Mutations in a minibinder against a Thermotogae thioesterase-like protein

The binder covered a stretch of β-sheet and an adjoining loop on a fluoroacetyl-CoA-specific thioesterase-like domain-containing protein from Thermotogae. This surface mixed nonpolar, acidic and basic side chains. All structures and outcomes were computed, and none was confirmed by experiment.

Target sequence: MKLGELAGMTRSFEISINDSSMRWAETPAGESLDLVSTSGLLRVIHECSFSVLEDYLSHEMLAVVVRTEITHVAPLKMGEGVTVEMEVQCPRDDVLVFMGKIACRGKQKAFFSTERRIVNVEQLGRKLSEEN

Starting binder (93 residues): MEEELERLLLPPEELLNISEEEARALAERFARVAEEYRGGEKAEEVNVEIVDSDYGPLRVVVVKVRFPDGKEFVANIIVDEREVKLRGPYWLN

Here is the predicted structure of the unmutated complex.
């Protein structure tokens, strides 16, 4: 596995958020605005970051999100096209950090970082068994 | 480099009230640190964007420094009434 080859890689995604599970729905007053929730943006961030690393990940390994930070600065309506841009950093051979932003037609909507740890699936399974 | 950039940060009230001229000056100082990290290579373009949150007194000052090879240094200064945080730097393109 050559995760270090990801270091310094940049990616840009053009997407639309249409999945109703990503809609802000905490109160009736807010539902009428038809906005993407912060949790929906987190899902987008995590899915985009995984798509970057997917082809470099062997079947025996997981890329576990262990920390994500988002600064959600402006509302985004459901269905609008957004650009997600990120850089991958590899500070250790088992750590990936993705940093970037989400924008819609040039307006910044969020800034983020997400950290993934690369773990062996069998080793993790053994650790889980030891808890019992 | 991150420690050098953190030393350039201003107090919350100053950043929340920063003028465009002052923000540009701050971005130029960030650019000098980025150039040193690049072994002295001169930046091609220095930009600053002030992003005010629609949700209240939260501001992100986005510093972008582009180099001739197309690489773009990005640093985000996130500020509210209580604190200033530096996020980045990271590189795009």
């Amino acid at each position: 596995m050559k995760l270090g080859e990801l270091a310094g890689m940049t990616r840009s995604f053009e997407i639309s958020i249409n999945d109703s599970s990503m809609r802000w729905a905490e109160t009736p007053a807010g539902e009428s605005l038809d906005l993407v929730s912060t949790s929906g943006l987190l899902r987008v961030i995590h899915e985009c970051s995984f798509s970057v690393l997917e082809d470099y990940l062997s079947h025996e390994m997981l890329a576990v999100v262990v920390r994500t930070e988002i600064t959600h600065v402006a509302p985004l309506k459901m269905g609008e096209g957004v650009t997600v841009e990120m850089e991958v950093q590899c500070p250790r051979d088992d750590v990936l950090v993705f940093m970037g932003k989400i924008a819609c037609r040039g307006k910044q909507k969020a800034f983020f970082s997400t950290e993934r740890r690369i773990v062996n699936v069998e080793q993790l399974g053994r650790k889980l068994s030891e808890e019992n | 480099m991150e420690e050098e950039l953190e030393r350039l940060l201003l107090p919350p009230e100053e950043l929340l009230n920063i003028s465009e001229e002052e923000a540009r000056a701050l971005a130029e100082r960030f650019a000098r640190v980025a150039e040193e990290y690049r072994g002295g290579e001169k930046a091609e373009e220095v930009n600053v964007e002030i992003v005010d949150s629609d949700y209240g007194p939260l501001r992100v000052v986005v510093v972008k420094v582009r180099f001739p090879d197309g690489k773009e240094f990005v640093a985000n200064i996130i500020v509210d009434e209580r604190e200033v945080k530096l996020r980045g730097p990271y590189w795009l393109n």

Each variant was made from, and compared with, the best design so far, called the incumbent. All mutations were in the binder, and their contact partners are target residues.

Variant 1. Y90I replaced a strand tyrosine that lay against target E87, M99 and G100. Predicted affinity was essentially unchanged. Isoleucine kept E87 and M99 and exchanged G100 for Q89, suggesting that the ring was dispensable.

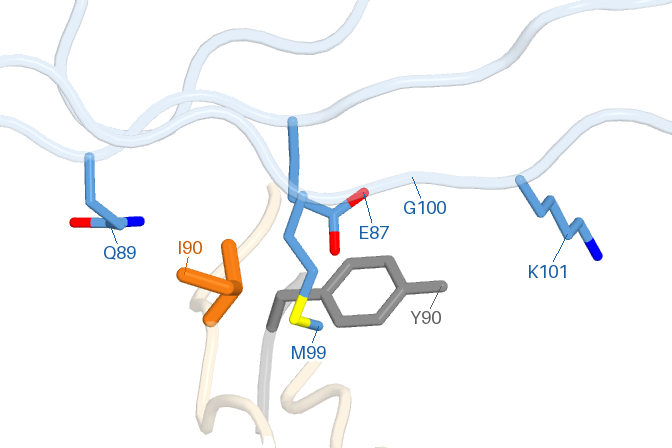
Y90I near target E87, Q89, M99, G100 and K101, with the old side chain gray, the new one orange and target residues blue. The close-ups each come from a single predicted structure, whose polar contacts are dashed; the description keeps to bonds found in a majority of the models.

Variant 2. S53A removed a loop hydroxyl that hydrogen-bonded to the backbone of target V73. The score was comparable. Alanine still touched V73, so the hydrogen bond apparently contributed little.

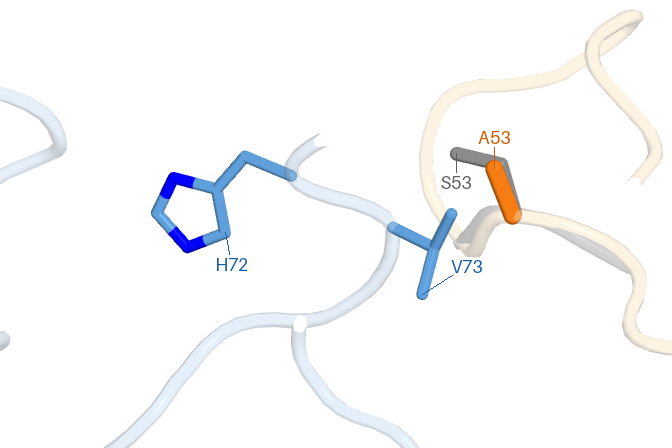
S53A beside target H72 and V73.

Variant 3. K85A shortened a strand lysine that only grazed target E69. The model registered neither gain nor loss. Alanine made no persistent contact, but there had been little to lose.

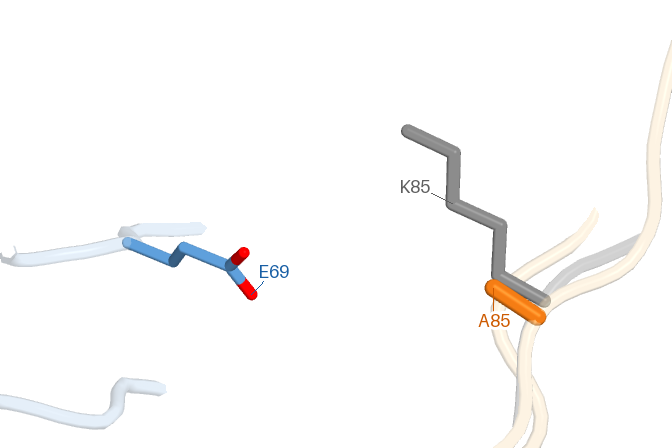
K85A with target E69.

Variant 4. P89I altered a loop proline with no stable partner on the target. Predicted affinity held level. Isoleucine formed a backbone hydrogen bond to target Q89, while binder W91 stopped packing against target E87, and the changes may have offset each other.

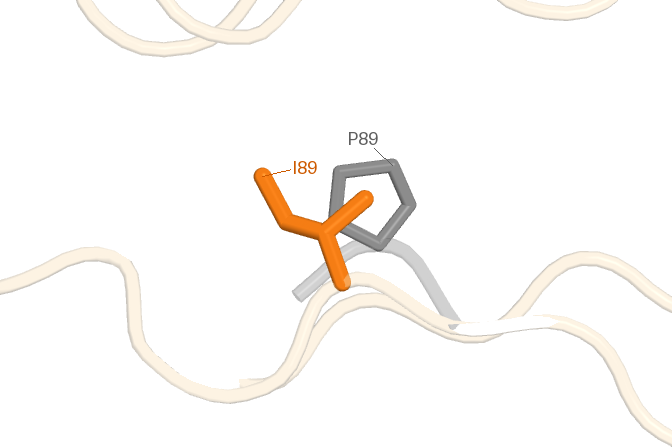
P89I, with no target residue near enough to draw.

Variant 5. Y55W, V60Y and K71H were combined. Binder Y55 had rested on target H72, V73, A74 and P75, V60 had met target F111, and K71 had brushed target G8. The result was a large predicted loss, and the model could not place the binder reliably. Larger side chains at 55 and 60 may have crowded the interface, but no mutation was isolated.

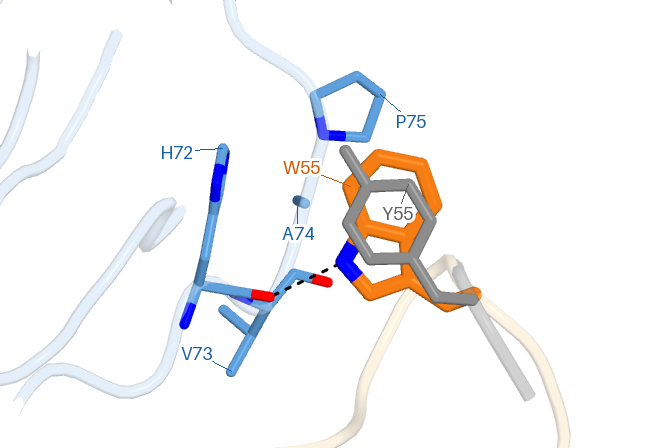
Y55W with target H72, V73, A74 and P75.

Variant 6. L92T changed a leucine in the last strand that contacted target M86. The variant was about as likely to bind as the incumbent, by the model. Threonine met target G8, T10 and E87 instead, while binder N76 and I78 lost their contacts, suggesting an even trade.

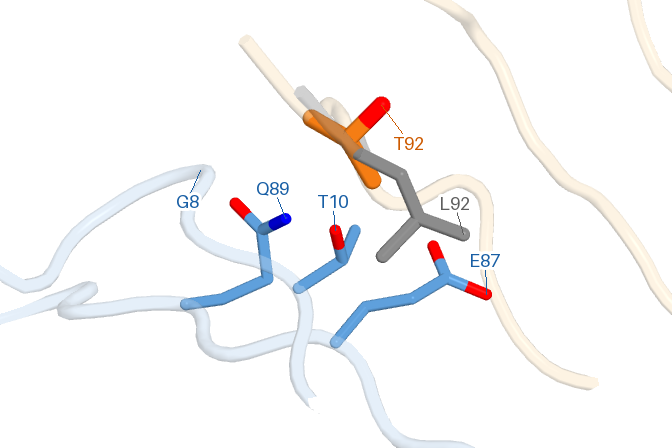
L92T near target G8, T10, E87 and Q89, with the old binder superposed on the new pose.

Variant 7. L58M, N76E and Y90R changed residues that touched target T71, F111 and the E87/M99/G100 patch, respectively. No clear predicted difference emerged. Methionine additionally reached target V73, glutamate scarcely met F111, and arginine formed a salt bridge with E87 while retaining M99. Opposing effects could have been hidden in the combination.

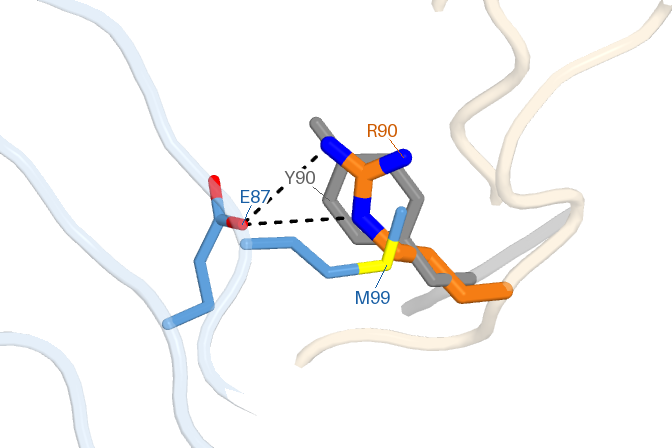
Y90R with target E87 and M99, the old binder overlaid on the new pose.

Variant 8. L92H substituted histidine for the leucine against target M86. It scored on a par with the incumbent. Histidine touched target T10 and hydrogen-bonded to target E87, while binder N76 and I78 again disengaged. Position 92 seemed to tolerate polar residues without benefiting from them.

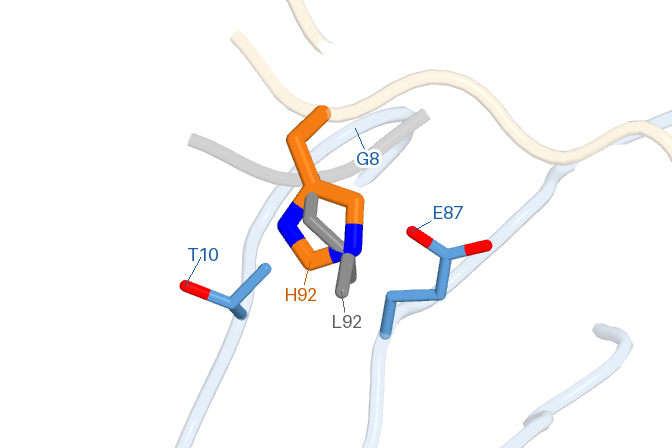
L92H near target G8, T10 and E87, with the old binder superposed on the new pose.

Variant 9. Y55F removed the hydroxyl from the ring lying on target H72 through P75. Predicted affinity rose, and this variant became the incumbent. Phenylalanine kept the same partners, and binder N93 gained a hydrogen bond to target T10. The largely nonpolar patch may have suited a ring with no hydroxyl to desolvate, although the local contacts did not show why.

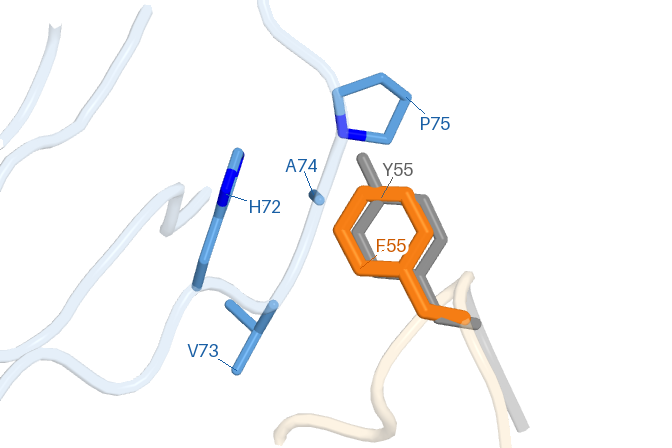
Y55F against target H72, V73, A74 and P75.

Variant 10. N47S changed a strand asparagine that made no lasting target contact. The prediction stayed much the same. Serine likewise found no partner, consistent with a position outside the interface.

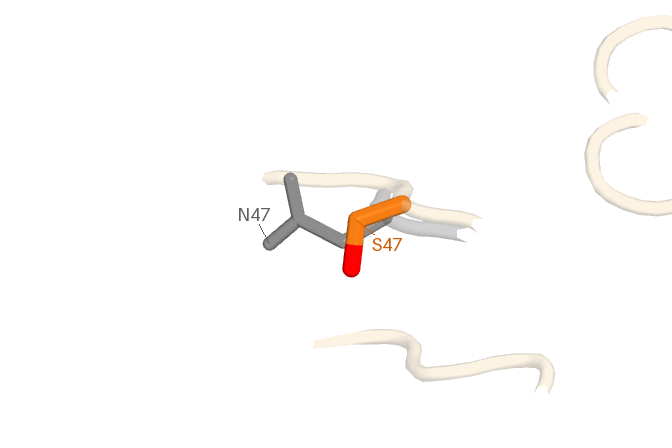
N47S, with no target residue within drawing range.

Variant 11. V51A, F55M and K85Y were introduced together. Binder V51 had contacted target V73, Q108 and F111, F55 had covered target H72 through P75, and K85 had formed a salt bridge with target E69 in this incumbent. The variant was far less likely to bind, by the model, which found no dependable arrangement for the complex. Removing nonpolar surface and a charge pair at once may have been too costly.

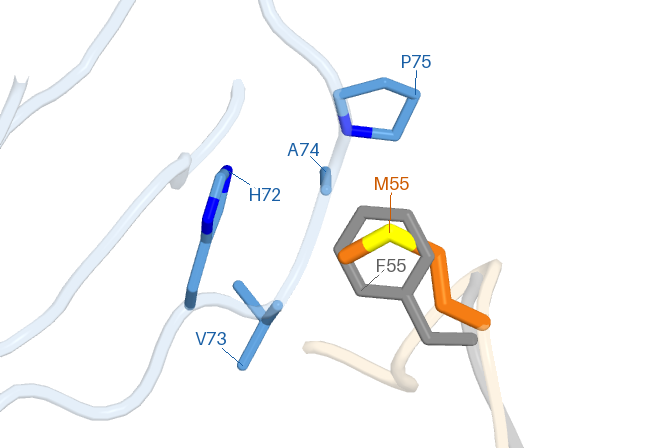
F55M with target H72, V73, A74 and P75.

Variant 12. F55M, R87I and N93D replaced the ring on the target loop, an arginine paired with target E69, and an asparagine bonded to target T10. Predicted affinity fell. Methionine missed P75, isoleucine exchanged the salt bridge for packing on target F111 and F112, and aspartate kept the T10 bond. Poorer coverage of the loop was one possible cause among several.

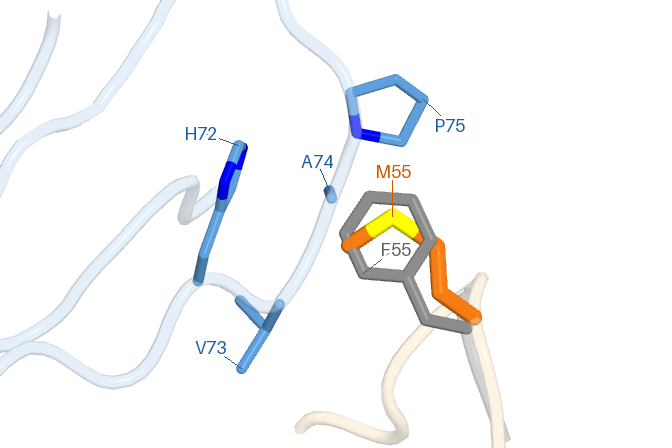
F55M beside target H72, V73, A74 and P75.

Variant 13. V62E put an acid in place of a strand valine that touched target F111. A large predicted gain followed, and the variant became the incumbent. Glutamate formed a salt bridge with target K101 and a hydrogen bond with Q108, while binder R87 gained hydrogen bonds to target T71 and the F111 backbone. K101 had faced the like charge of binder K64, so a counter-charge probably helped.

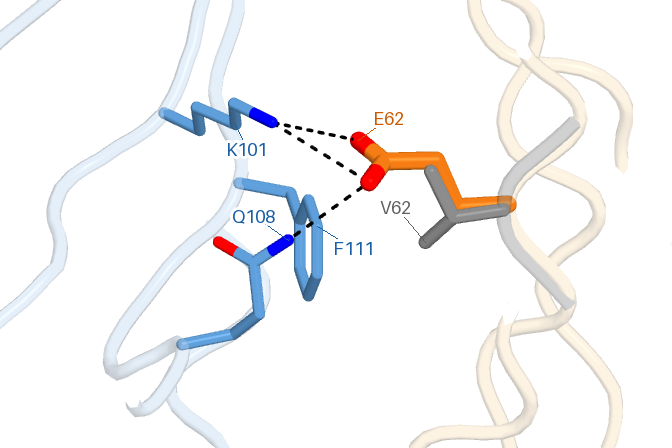
V62E with target K101, Q108 and F111.

Variant 14. E62M, W91H and L92R altered the glutamate bonded to target K101 and Q108, a tryptophan with a backbone hydrogen bond to target E87, and the leucine on target E85 and M86. The variant was far inferior by the score. The binder shifted, with histidine bonding to target Q89 and arginine pairing with target D93. Methionine only packed against K101 and F111. Losing the glutamate plausibly mattered, even though binder E49 now paired with K101, but the other mutations could also have contributed.

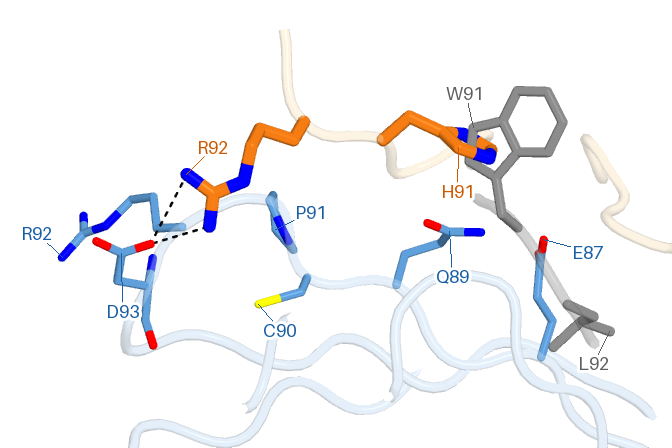
L92R and W91H near target E87, Q89, P91, R92 and D93, with the old binder overlaid on the new pose.

Variant 15. N47S was tested on the current incumbent, where the asparagine still lacked a partner. Predicted affinity was again unmoved. Serine remained out of steady contact, as in variant 10.

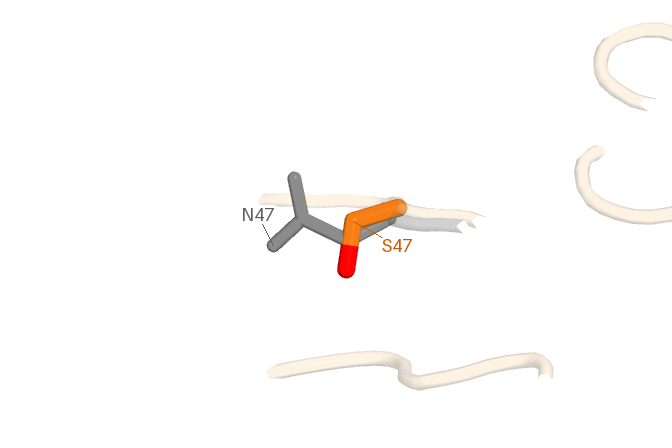
N47S, with no target residue close enough to show.

Variant 16. V51I, F55H and E62D changed the valine on target Q108 and F111, the ring on target H72 through P75, and the glutamate bonded to target K101 and Q108. This gave a predicted loss. Isoleucine added target V73, whereas histidine lost it and bonded to the H72 backbone. Aspartate touched only F111 and was presumably too short to reach K101, though the more polar ring could have shared the blame.

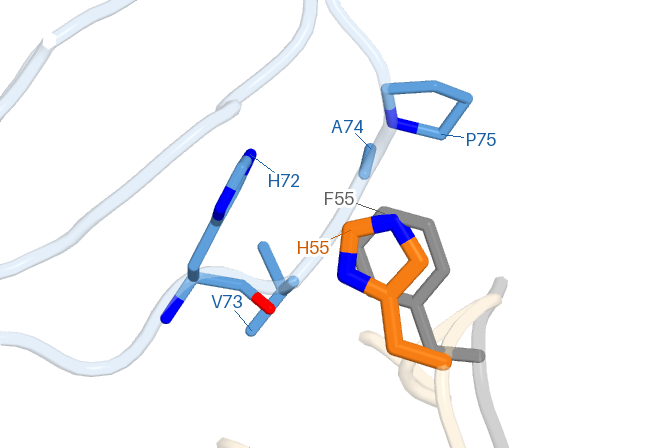
F55H against target H72, V73, A74 and P75.

Variant 17. K64E, R87L and N93S were combined. Binder K64 had sat near target K101, R87 had engaged target E69, T71, F111 and F112, and N93 had hardly reached target T10. The variant was superior by the score and became the incumbent. Glutamate turned a repulsion into a salt bridge with K101, leucine packed against target M99, F111 and F112, and serine hydrogen-bonded to T10. Each change was chemically plausible, but none could be credited alone.

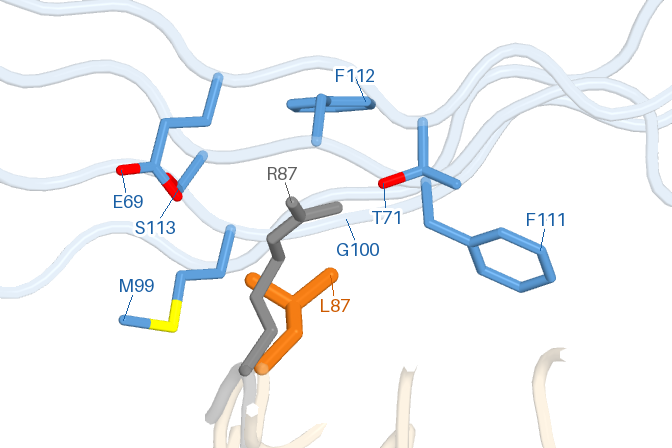
R87L among target E69, T71, M99, F111 and F112.

Variant 18. D54V, K85N and P89M replaced a loop aspartate paired with target K107, the lysine paired with target E69, and a proline that skimmed target M99. Predicted affinity fell sharply. Valine preserved the backbone bond to target V73 and the packing on A74 and P75, and methionine remained marginal. However, both salt bridges disappeared, and binder L87 left target F111 and F112. The lost charge pairs were a likely cause, although their shares were unresolved.

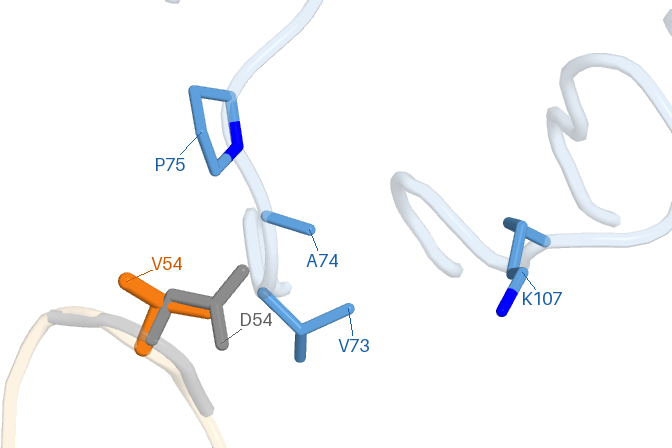
D54V with target V73, A74, P75 and K107.

Variant 17 was the best design overall, carrying Y55F, V62E, K64E, R87L and N93S. It was far superior to the starting binder by the score, and its interface was modelled with confidence.

Final binder: MEEELERLLLPPEELLNISEEEARALAERFARVAEEYRGGEKAEEVNVEIVDSDFGPLRVVEVEVRFPDGKEFVANIIVDEREVKLLGPYWLS

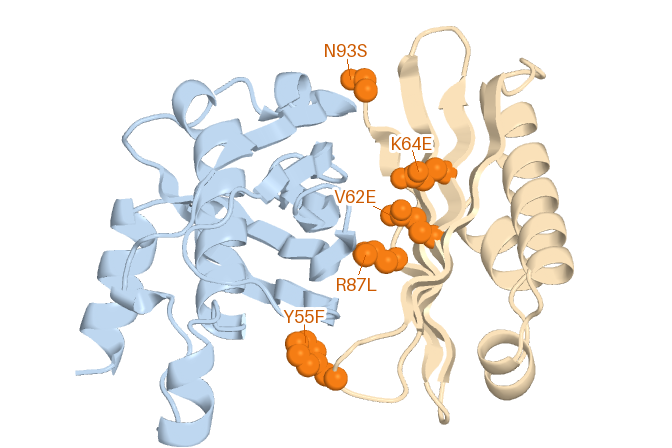
The final complex, with the target pale blue, the binder pale orange and side chains that differ from the start as orange spheres.

The predictions favored nonpolar packing flanked by complementary charges. The clearest preferences, each isolated by a single mutation, were phenylalanine at binder position 55, against target H72 through P75, and glutamate at 62, reaching target K101 and Q108. Glutamate at 64 facing K101, leucine at 87 against target M99, F111 and F112, and serine at 93 near target T10 were favored as a set. The best model also retained binder V51 on target V73 and Q108, V60 on F111, and salt bridges from binder D54 to target K107 and binder K85 to target E69. The substitutions tried at binder positions 47, 53, 90 and, singly, 92 made little difference.

The predictions argued against combinations that put tryptophan, methionine or histidine at 55, shortened or neutralized E62, or removed the D54 and K85 charges together. Those cautions came from variants with several mutations, so the cost of each individual change remained uncertain.